# Tuning a minibinder against a ribonuclease P protein

The target was the ribonuclease P protein component from Dehalococcoides mccartyi.

Target sequence: MKHSNRLTRREEYSRVLASGGTYIGQLAVMKAVPNSLELSRVGFIVSKKVGGAVERNRAKRILRESLRTTGLKQGWDIVFIARAKAATVKCAEMERVVKHLLGKAQILSKANEKTSSKAD

Starting minibinder, 85 residues: SEEEKLKEYAAEAAYQIAEFYLEGYEELLKNLEKFYKSDPFKFLKAFEELMKEIKEKAKKAKSDKERDELVERKIKEFSKKLKSQ

Co-folded model of the target and the binder:
Amino acid sequence: MKHSNRLTRREEYSRVLASGGTYIGQLAVMKAVPNSLELSRVGFIVSKKVGGAVERNRAKRILRESLRTTGLKQGWDIVFIARAKAATVKCAEMERVVKHLLGKAQILSKANEKTSSKAD
Amino acid sequence: SEEEKLKEYAAEAAYQIAEFYLEGYEELLKNLEKFYKSDPFKFLKAFEELMKEIKEKAKKAKSDKERDELVERKIKEFSKKLKSQ
Repeated sequence: MKHSNRLTRREEYSRVLASGGTYIGQLAVMKAVPNSLELSRVGFIVSKKVGGAVERNRAKRILRESLRTTGLKQGWDIVFIARAKAATVKCAEMERVVKHLLGKAQILSKANEKTSSKAD
Repeated sequence: SEEEKLKEYAAEAAYQIAEFYLEGYEELLKNLEKFYKSDPFKFLKAFEELMKEIKEKAKKAKSDKERDELVERKIKEFSKKLKSQ
């Protein structure tokens, strides 16, 4: 949605990686920890093993797009760590993985229960 | 198998987390490879605690040399601890 829903500082990433619960999936690993904010924030890590800059940017884009329509409970800091194959999959495939991980962490909200963003 | 796939995914994640924390310490990162590949779940749990300790103690380092020596010492201690357990 807006810039405020993203992790931007190295120290924020470090806190999530050190303190967060770990949820392992086929295309990504997720770490998540409660924050004291009114919103959830999401960050992404894409290793050099994924490929060059083009491949890493593609992996980030696929992850971001897979989250675009996913509803999150608020109050969580979340980091997704892309696996090497993330750059080669379709968004629908990544979306299934991301929703599964969020569900396991009980962060997946009633994303489509209230359709205010679609009512217009 | 499903469990072997999960272990492989966990090992990849363990590497990426260690790479994030050990930026600039490539030799130390390489020395950890056998531990996160053989038992990535044990590695992940122990490594998180180690990184909290290093971060806390590194604040007291008065020079880059002192910080590097601390990190190197703690990683070696960590490796010995994992091997003996």

Every structure and binding outcome here came from computation, not from experiment.

Round 1 made Tyr15Ile in the binder's first helix. The starting design, which served as the first parent, had no reliable pose on the target, so no contacts could be assigned to its residues. The predicted affinity of the mutant trailed that of the parent. It had no reliable pose either, which left the cost of trading an aromatic ring for a branched side chain unexplained.

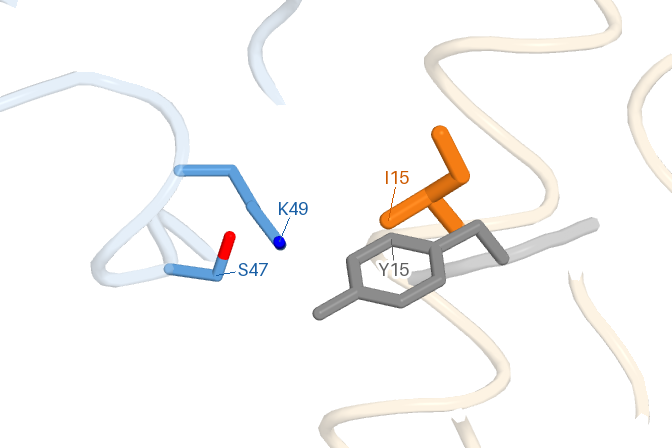
Tyr15Ile near target Ser47 and Lys49, with the old side chain in gray, the new one in orange and target residues in blue. Here and below, any dashes link polar atoms that lie close in one sampled model; some don't hold up in repeat predictions, and the text doesn't count them.

Round 2 combined Tyr9Leu/Phe41Lys, replacing aromatic residues in the first and third helices. The pair was estimated to diminish binding, and the binder still found no definite placement. Lysine in place of phenylalanine can disturb the packing of a helical bundle, but the effects of the two mutations could not be separated.

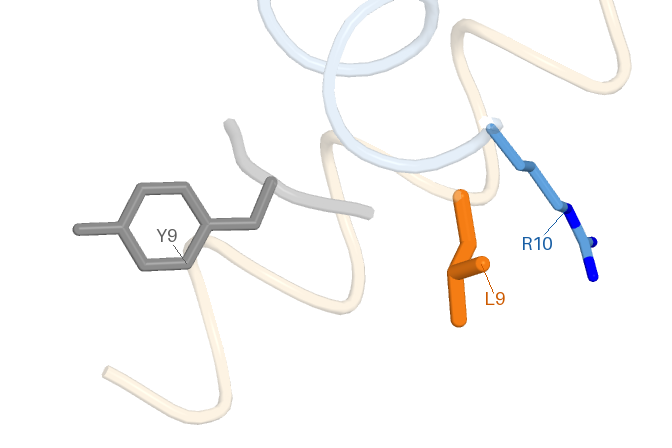
Tyr9Leu with target Arg10, the old binder laid onto the new pose.

Round 3 tried Glu48Asp/Ser84Lys, shortening an acid in the third helix and adding a positive charge near the end of the fourth. Predicted affinity was essentially unaltered. The pose remained uncertain, and the starting design stayed on as the parent.

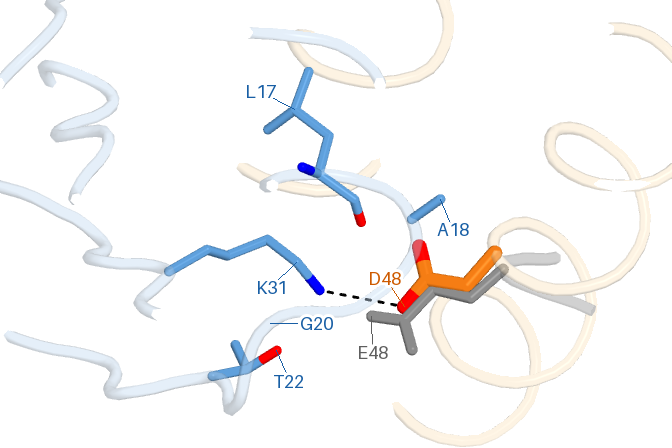
Glu48Asp with target Leu17, Ala18, Gly20, Thr22 and Lys31.

Round 4 returned to the first helix with Ala10Tyr/Phe20Asn, adding a ring at one position and exchanging a ring for a small amide at another. Compared with the parent, this produced looser binding in the model. No dependable pose emerged to show whether the added bulk or the lost hydrophobic surface was responsible.

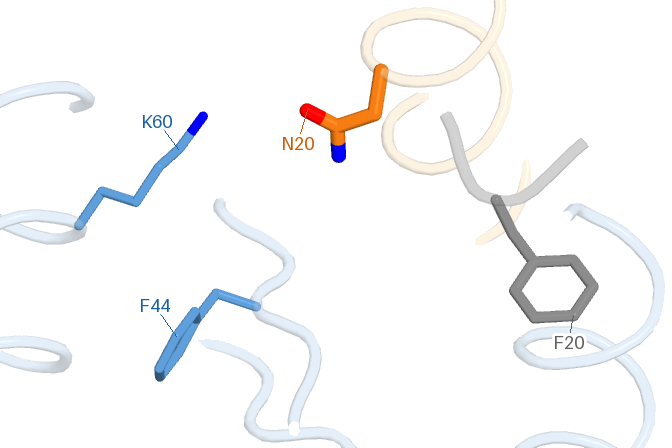
Phe20Asn with target Phe44 and Lys60, the old binder laid onto the new pose.

Round 5 tested Tyr9Leu/Gln16Asn, which made two side chains on the first helix smaller. The computed verdict was reduced binding. The binder's position was again unresolved, so contacts offered no explanation.

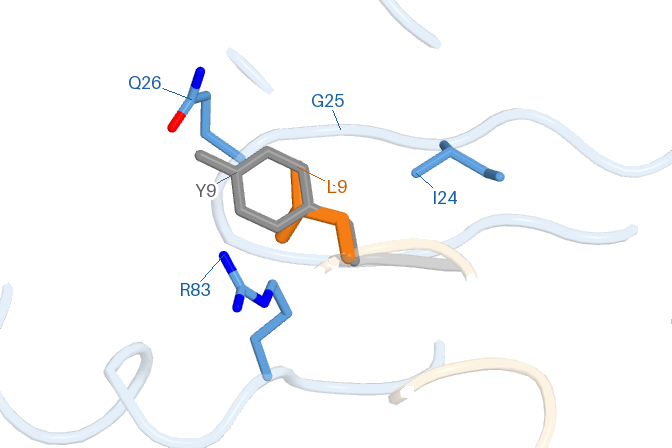
Tyr9Leu beside target Ile24, Gly25, Gln26 and Arg83.

Round 6 replaced two tyrosines on that helix through Tyr9Leu/Tyr15His. The combination was predicted to weaken binding, and it gave no settled pose. Both variants lacking binder Tyr15 had now fallen behind, hinting that this tyrosine was useful, although the histidine was not tested alone.

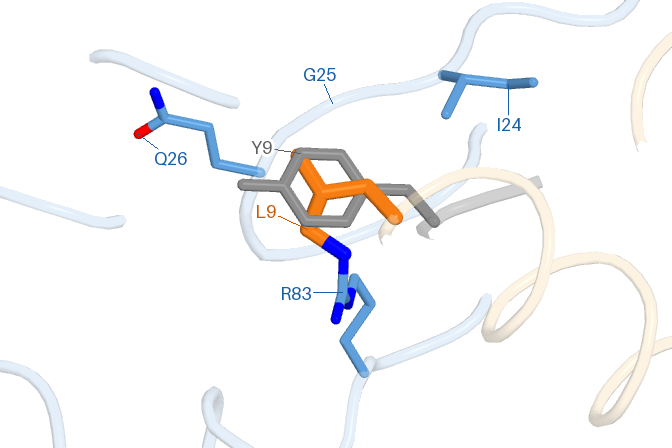
The Tyr9Leu half of the pair, with target Ile24, Gly25, Gln26 and Arg83.

Round 7 made Glu12Gln, removing a negative charge from the first helix while keeping nearly the same shape. Its modelled affinity fell below the parent's. An acid might be valuable against a target so rich in arginine and lysine, but there was no trustworthy pose to support that inference.

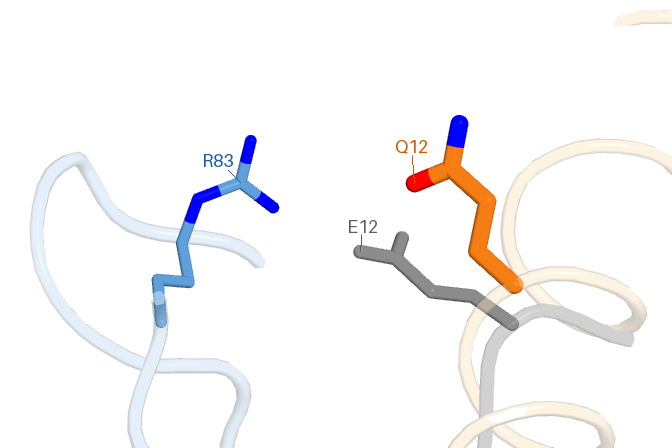
Glu12Gln with target Arg83, the old binder laid onto the new pose.

Round 8 enlarged two side chains on the first helix with Ala10Val/Gln16Trp. The model estimated that binding was diminished, and the starting design remained the parent. Crowding was one possible cause, though this variant could not be placed with any certainty either.

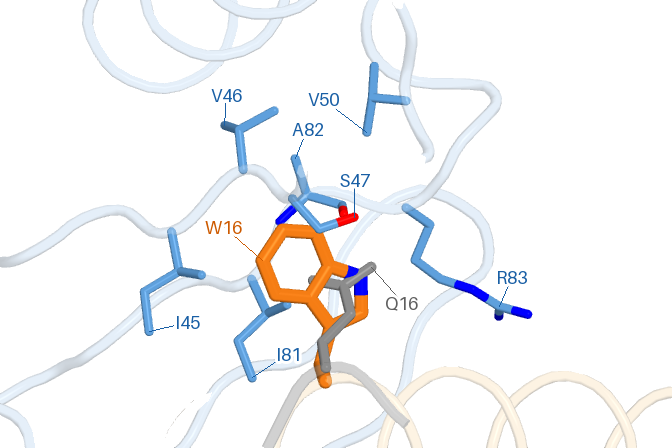
Gln16Trp among target residues including Ile45, Ser47, Ile81 and Ala82.

Round 9 made Gln16Ser alone, again on the first helix, where the glutamine's partners were unknown. Predicted affinity was greatly improved, and this variant became the parent. The binder now took a well-defined pose, with its Ser16 just grazing target Ile45, Ser47, Ile81 and Ala82.

Such light contact suggested that serine helped mainly by being small, letting the helix lie against the target's strands where glutamine may have held it off. That reading fitted the earlier results with asparagine and tryptophan, both larger than serine, though each had come with a second mutation.

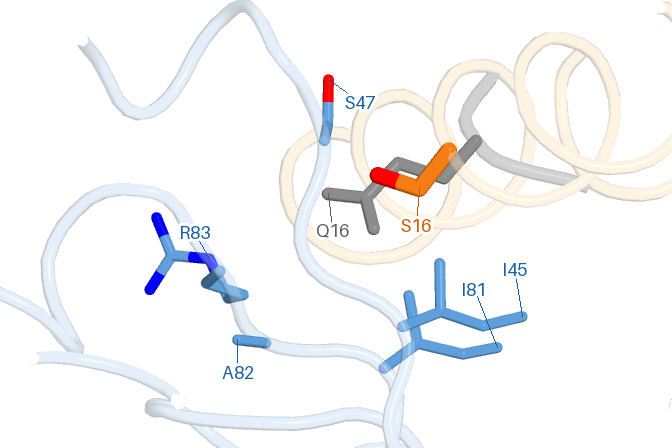
Gln16Ser with target Ile45, Ser47, Ile81, Ala82 and Arg83.

Round 10 introduced Arg67Ile in the fourth helix, where the arginine had no consistent contact with the target. Relative to the new parent, it gave looser predicted binding. The isoleucine found no lasting partner either.

Elsewhere, binder Glu12 stopped resting against target Arg83, and a backbone hydrogen bond between binder Tyr21 and target Arg10 disappeared. Binder Glu26 gained a salt bridge to target Lys48 and binder Lys52 met target Ser19, but these apparently did not make up the difference.

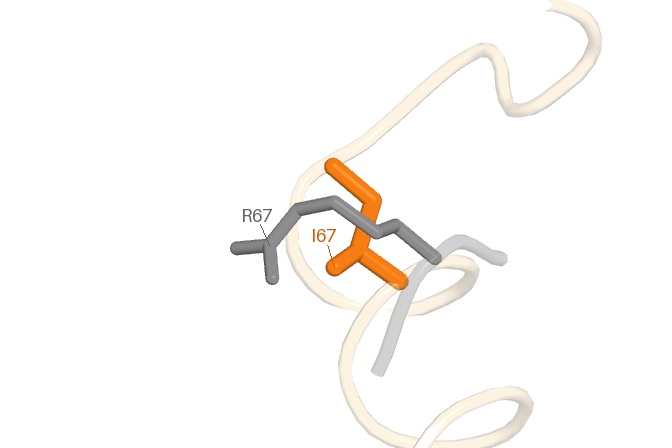
Arg67Ile, with no target residue close enough to be drawn.

Round 11 tested Tyr9Leu by itself. In the parent, this tyrosine on the first helix lay against target Ile24, Gly25, Gln26 and Arg83. The model's verdict was sharply reduced binding, and the defined pose was lost. Leucine is hydrophobic too, but it probably could not replace a broad, flat ring that spanned a strand residue, the adjoining loop and an arginine.

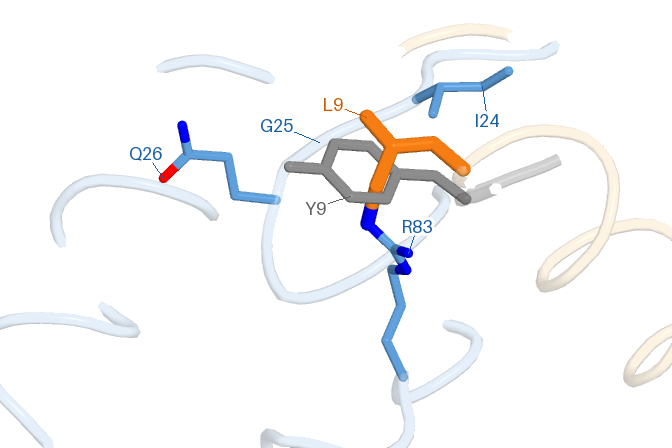
Tyr9Leu with target Ile24, Gly25, Gln26 and Arg83.

Round 12 made Glu23Tyr in the loop after the first helix, where the glutamate formed a salt bridge with target Arg10. The mutation was predicted to weaken binding severely, and the binder no longer had a clear position on the target. Losing the charge pair was a likely cause, although a bulky ring might also have fitted poorly in the loop.

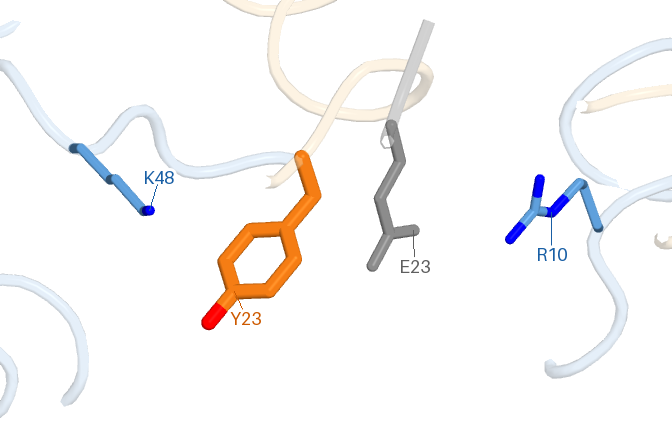
Glu23Tyr near target Arg10 and Lys48.

Round 13 reversed a charge in the third helix with Lys55Glu. The lysine had only brushed target Arg15. The mutant's predicted affinity exceeded that of the parent, and the mutation was carried forward alongside Gln16Ser. The new glutamate settled against target Ser14, as did binder Tyr21. No new salt bridge appeared, so the benefit may have come from removing a positive charge near an arginine and letting the helices sit together more comfortably.

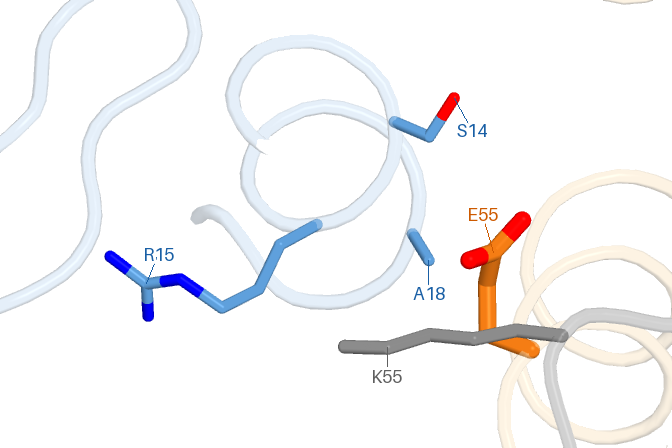
Lys55Glu with target Ser14, Arg15 and Ala18.

Round 14 paired Arg67Ile/Val71Met, one turn apart on the fourth helix. Neither original residue kept a regular contact with the target. The pair was estimated to boost binding greatly, and both mutations joined the parent. Binder Ile67 now pressed against target Ser14 and Arg15, while binder Met71 reached target Ala18.

The first helix adjusted as well. Binder Ala13 gained contact with target Ile81, and binder Tyr21 traded its packing against target Ser14 for a hydrogen bond. Tyr21 also came to rest on target Arg10, while the backbone hydrogen bonds linking it and binder Phe20 to that arginine were lost.

Plausibly, the two nonpolar side chains gave the fourth helix a face that suited the target's helix, and removed a positive charge that would have approached target Arg15. Neither could take sole credit: Arg67Ile alone had fared worse in a parent lacking Lys55Glu, and Val71Met was never tested separately.

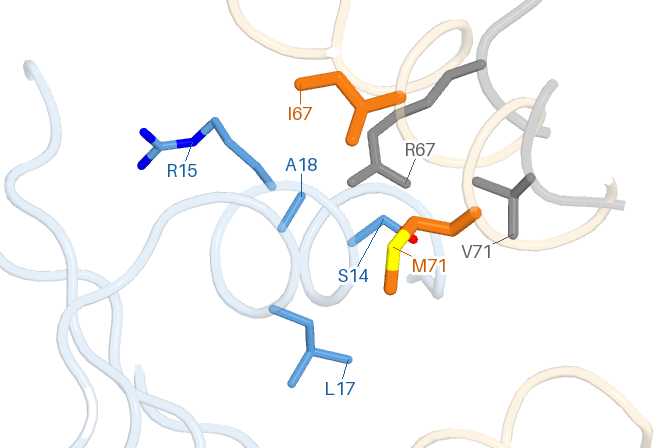
Arg67Ile/Val71Met with target Ser14, Arg15, Leu17 and Ala18, the old binder laid onto the new pose.

Round 15 made Lys65Gln in the fourth helix, where the lysine skimmed target Glu11. Computed affinity was about the same, and the parent was kept. Glutamine made a similarly faint contact, while binder Met71 lost its contact with target Ala18. The lysine had formed no salt bridge with the target, which may explain why its charge was dispensable.

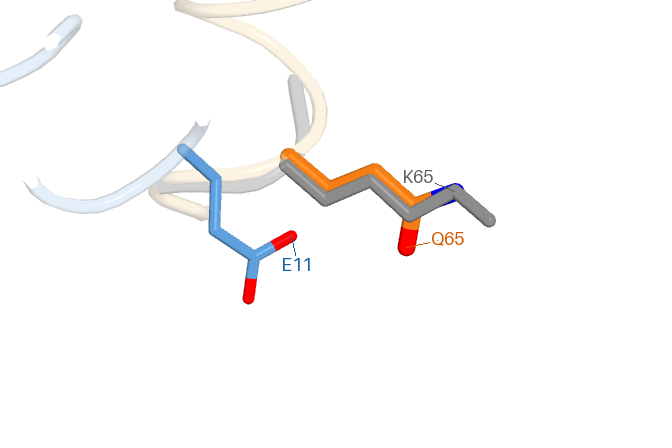
Lys65Gln near target Glu11.

Round 16 lengthened an acid on the same helix with Asp68Glu. The aspartate sat against target Arg10, Glu11 and Ser14, forming a salt bridge to the arginine and a hydrogen bond to the serine. Compared with the parent, the mutation produced roughly equivalent predicted binding and was not retained.

Glutamate preserved the salt bridge, but lost target Ser14 and brought its charge close to target Glu11. Farther away, binder Glu33 gained a salt bridge with target Lys49, binder Glu19 lost its packing against target Lys48, and binder Glu2 and Lys37 approached like charges on the target. Keeping the link to target Arg10 may have mattered more than these rearrangements.

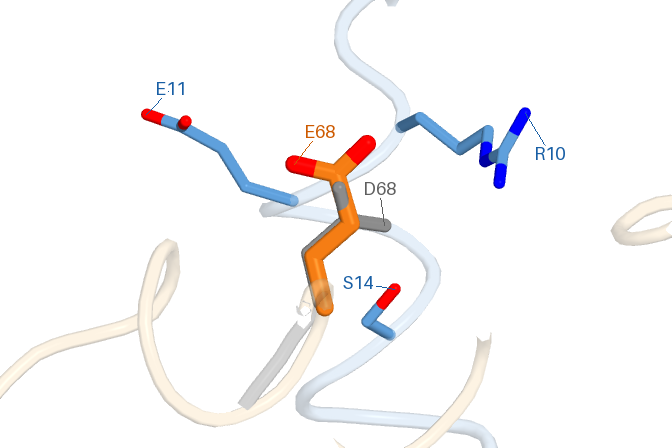
Asp68Glu with target Arg10, Glu11 and Ser14.

Round 17 revisited the third helix with Glu55Ile. In the current parent, the glutamate made only glancing contact with target Ala18 and Ser19. The computed verdict was essentially unchanged binding, so the glutamate stayed. Isoleucine lightly touched target Ala18, binder Met71 slipped off that residue, and binder Lys37 and Asp68 drew near like charges on the target. Since a neutral side chain did as well as the acid, the earlier gain here may have owed more to removing lysine than to adding glutamate.

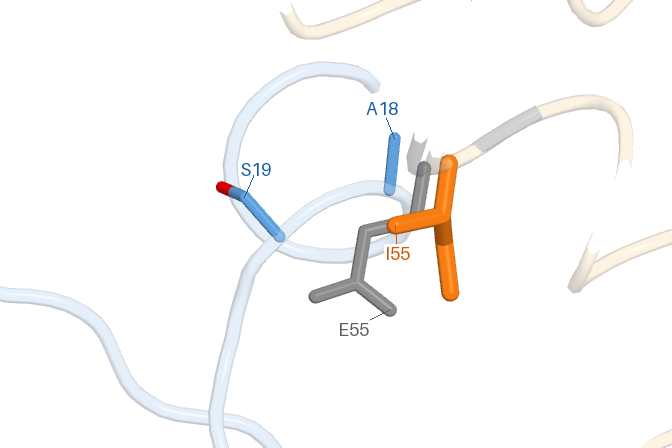
Glu55Ile near target Ala18 and Ser19.

Round 18 combined Ala13Asp/Asp68His. The alanine on the first helix nestled against target Val29 and Ile81, while the aspartate on the fourth held its salt bridge to target Arg10 and hydrogen bond to target Ser14. The pair was predicted to weaken binding and was dropped.

Binder Asp13 kept contact with target Val29 and formed a salt bridge with target Arg83, but left Ile81, and binder His68 had no persistent partner. The pose shifted, pulling binder Tyr9 off target Ile24, Gly25 and Gln26, while the first helix gained contacts with target Ser47 and Lys49. A charge against a hydrophobic patch, the lost link to target Arg10, or both could have outweighed those gains.

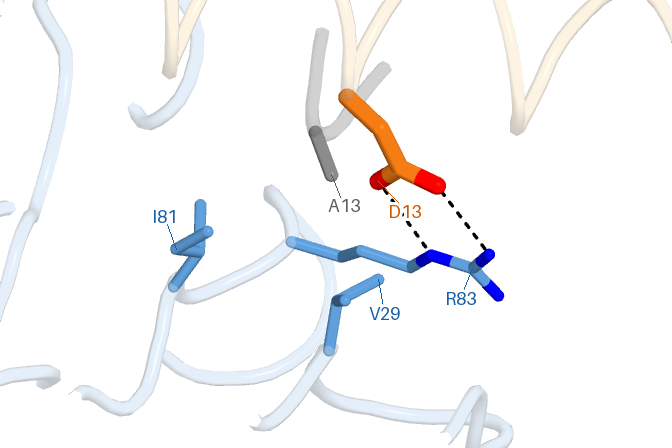
Ala13Asp with target Val29, Ile81 and Arg83.

The best design overall was the one from round 14, carrying Gln16Ser/Lys55Glu/Arg67Ile/Val71Met. It had a confidently modelled interface and was predicted to bind far better than the start.

Final sequence: SEEEKLKEYAAEAAYSIAEFYLEGYEELLKNLEKFYKSDPFKFLKAFEELMKEIEEKAKKAKSDKEIDELMERKIKEFSKKLKSQ

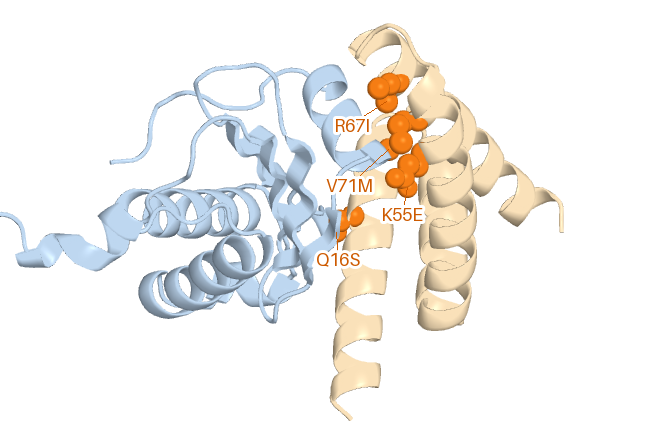
The final complex, with the target in pale blue, the binder in pale orange and side chains that differ from the start as orange spheres.

Against this target, the predictions favored a first helix lying close to the strands, with small side chains at binder positions 13 and 16 and larger ones around them. Position 9 did best with tyrosine, covering target Ile24 through Gln26 and Arg83. In the final model, binder Leu6, Ile17, Phe20 and Tyr21 together covered hydrophobic surface on target Ile24, Leu17, Ile45 and Ile81. Binder Tyr15 and Tyr36 lay against target Lys49, and binder Glu19 made hydrogen bonds to target Ser47 and the Lys48 backbone, though most of these positions were not tested individually.

The predictions also favored acids facing the target's arginines: binder Glu12 at target Arg83, and binder Asp68 and Glu72 at target Arg10, with Glu23 kept in the binder's loop. Along target Ser14, Arg15 and Ala18, they preferred nonpolar Ile67 and Met71 together on the binder, with glutamate or isoleucine at position 55. The changes to avoid were bulk at position 16, loss of the ring at 9 or 15, loss of the acid at 12 or 23, lysine at 55, and a charge at 13 combined with removal of the acid at 68.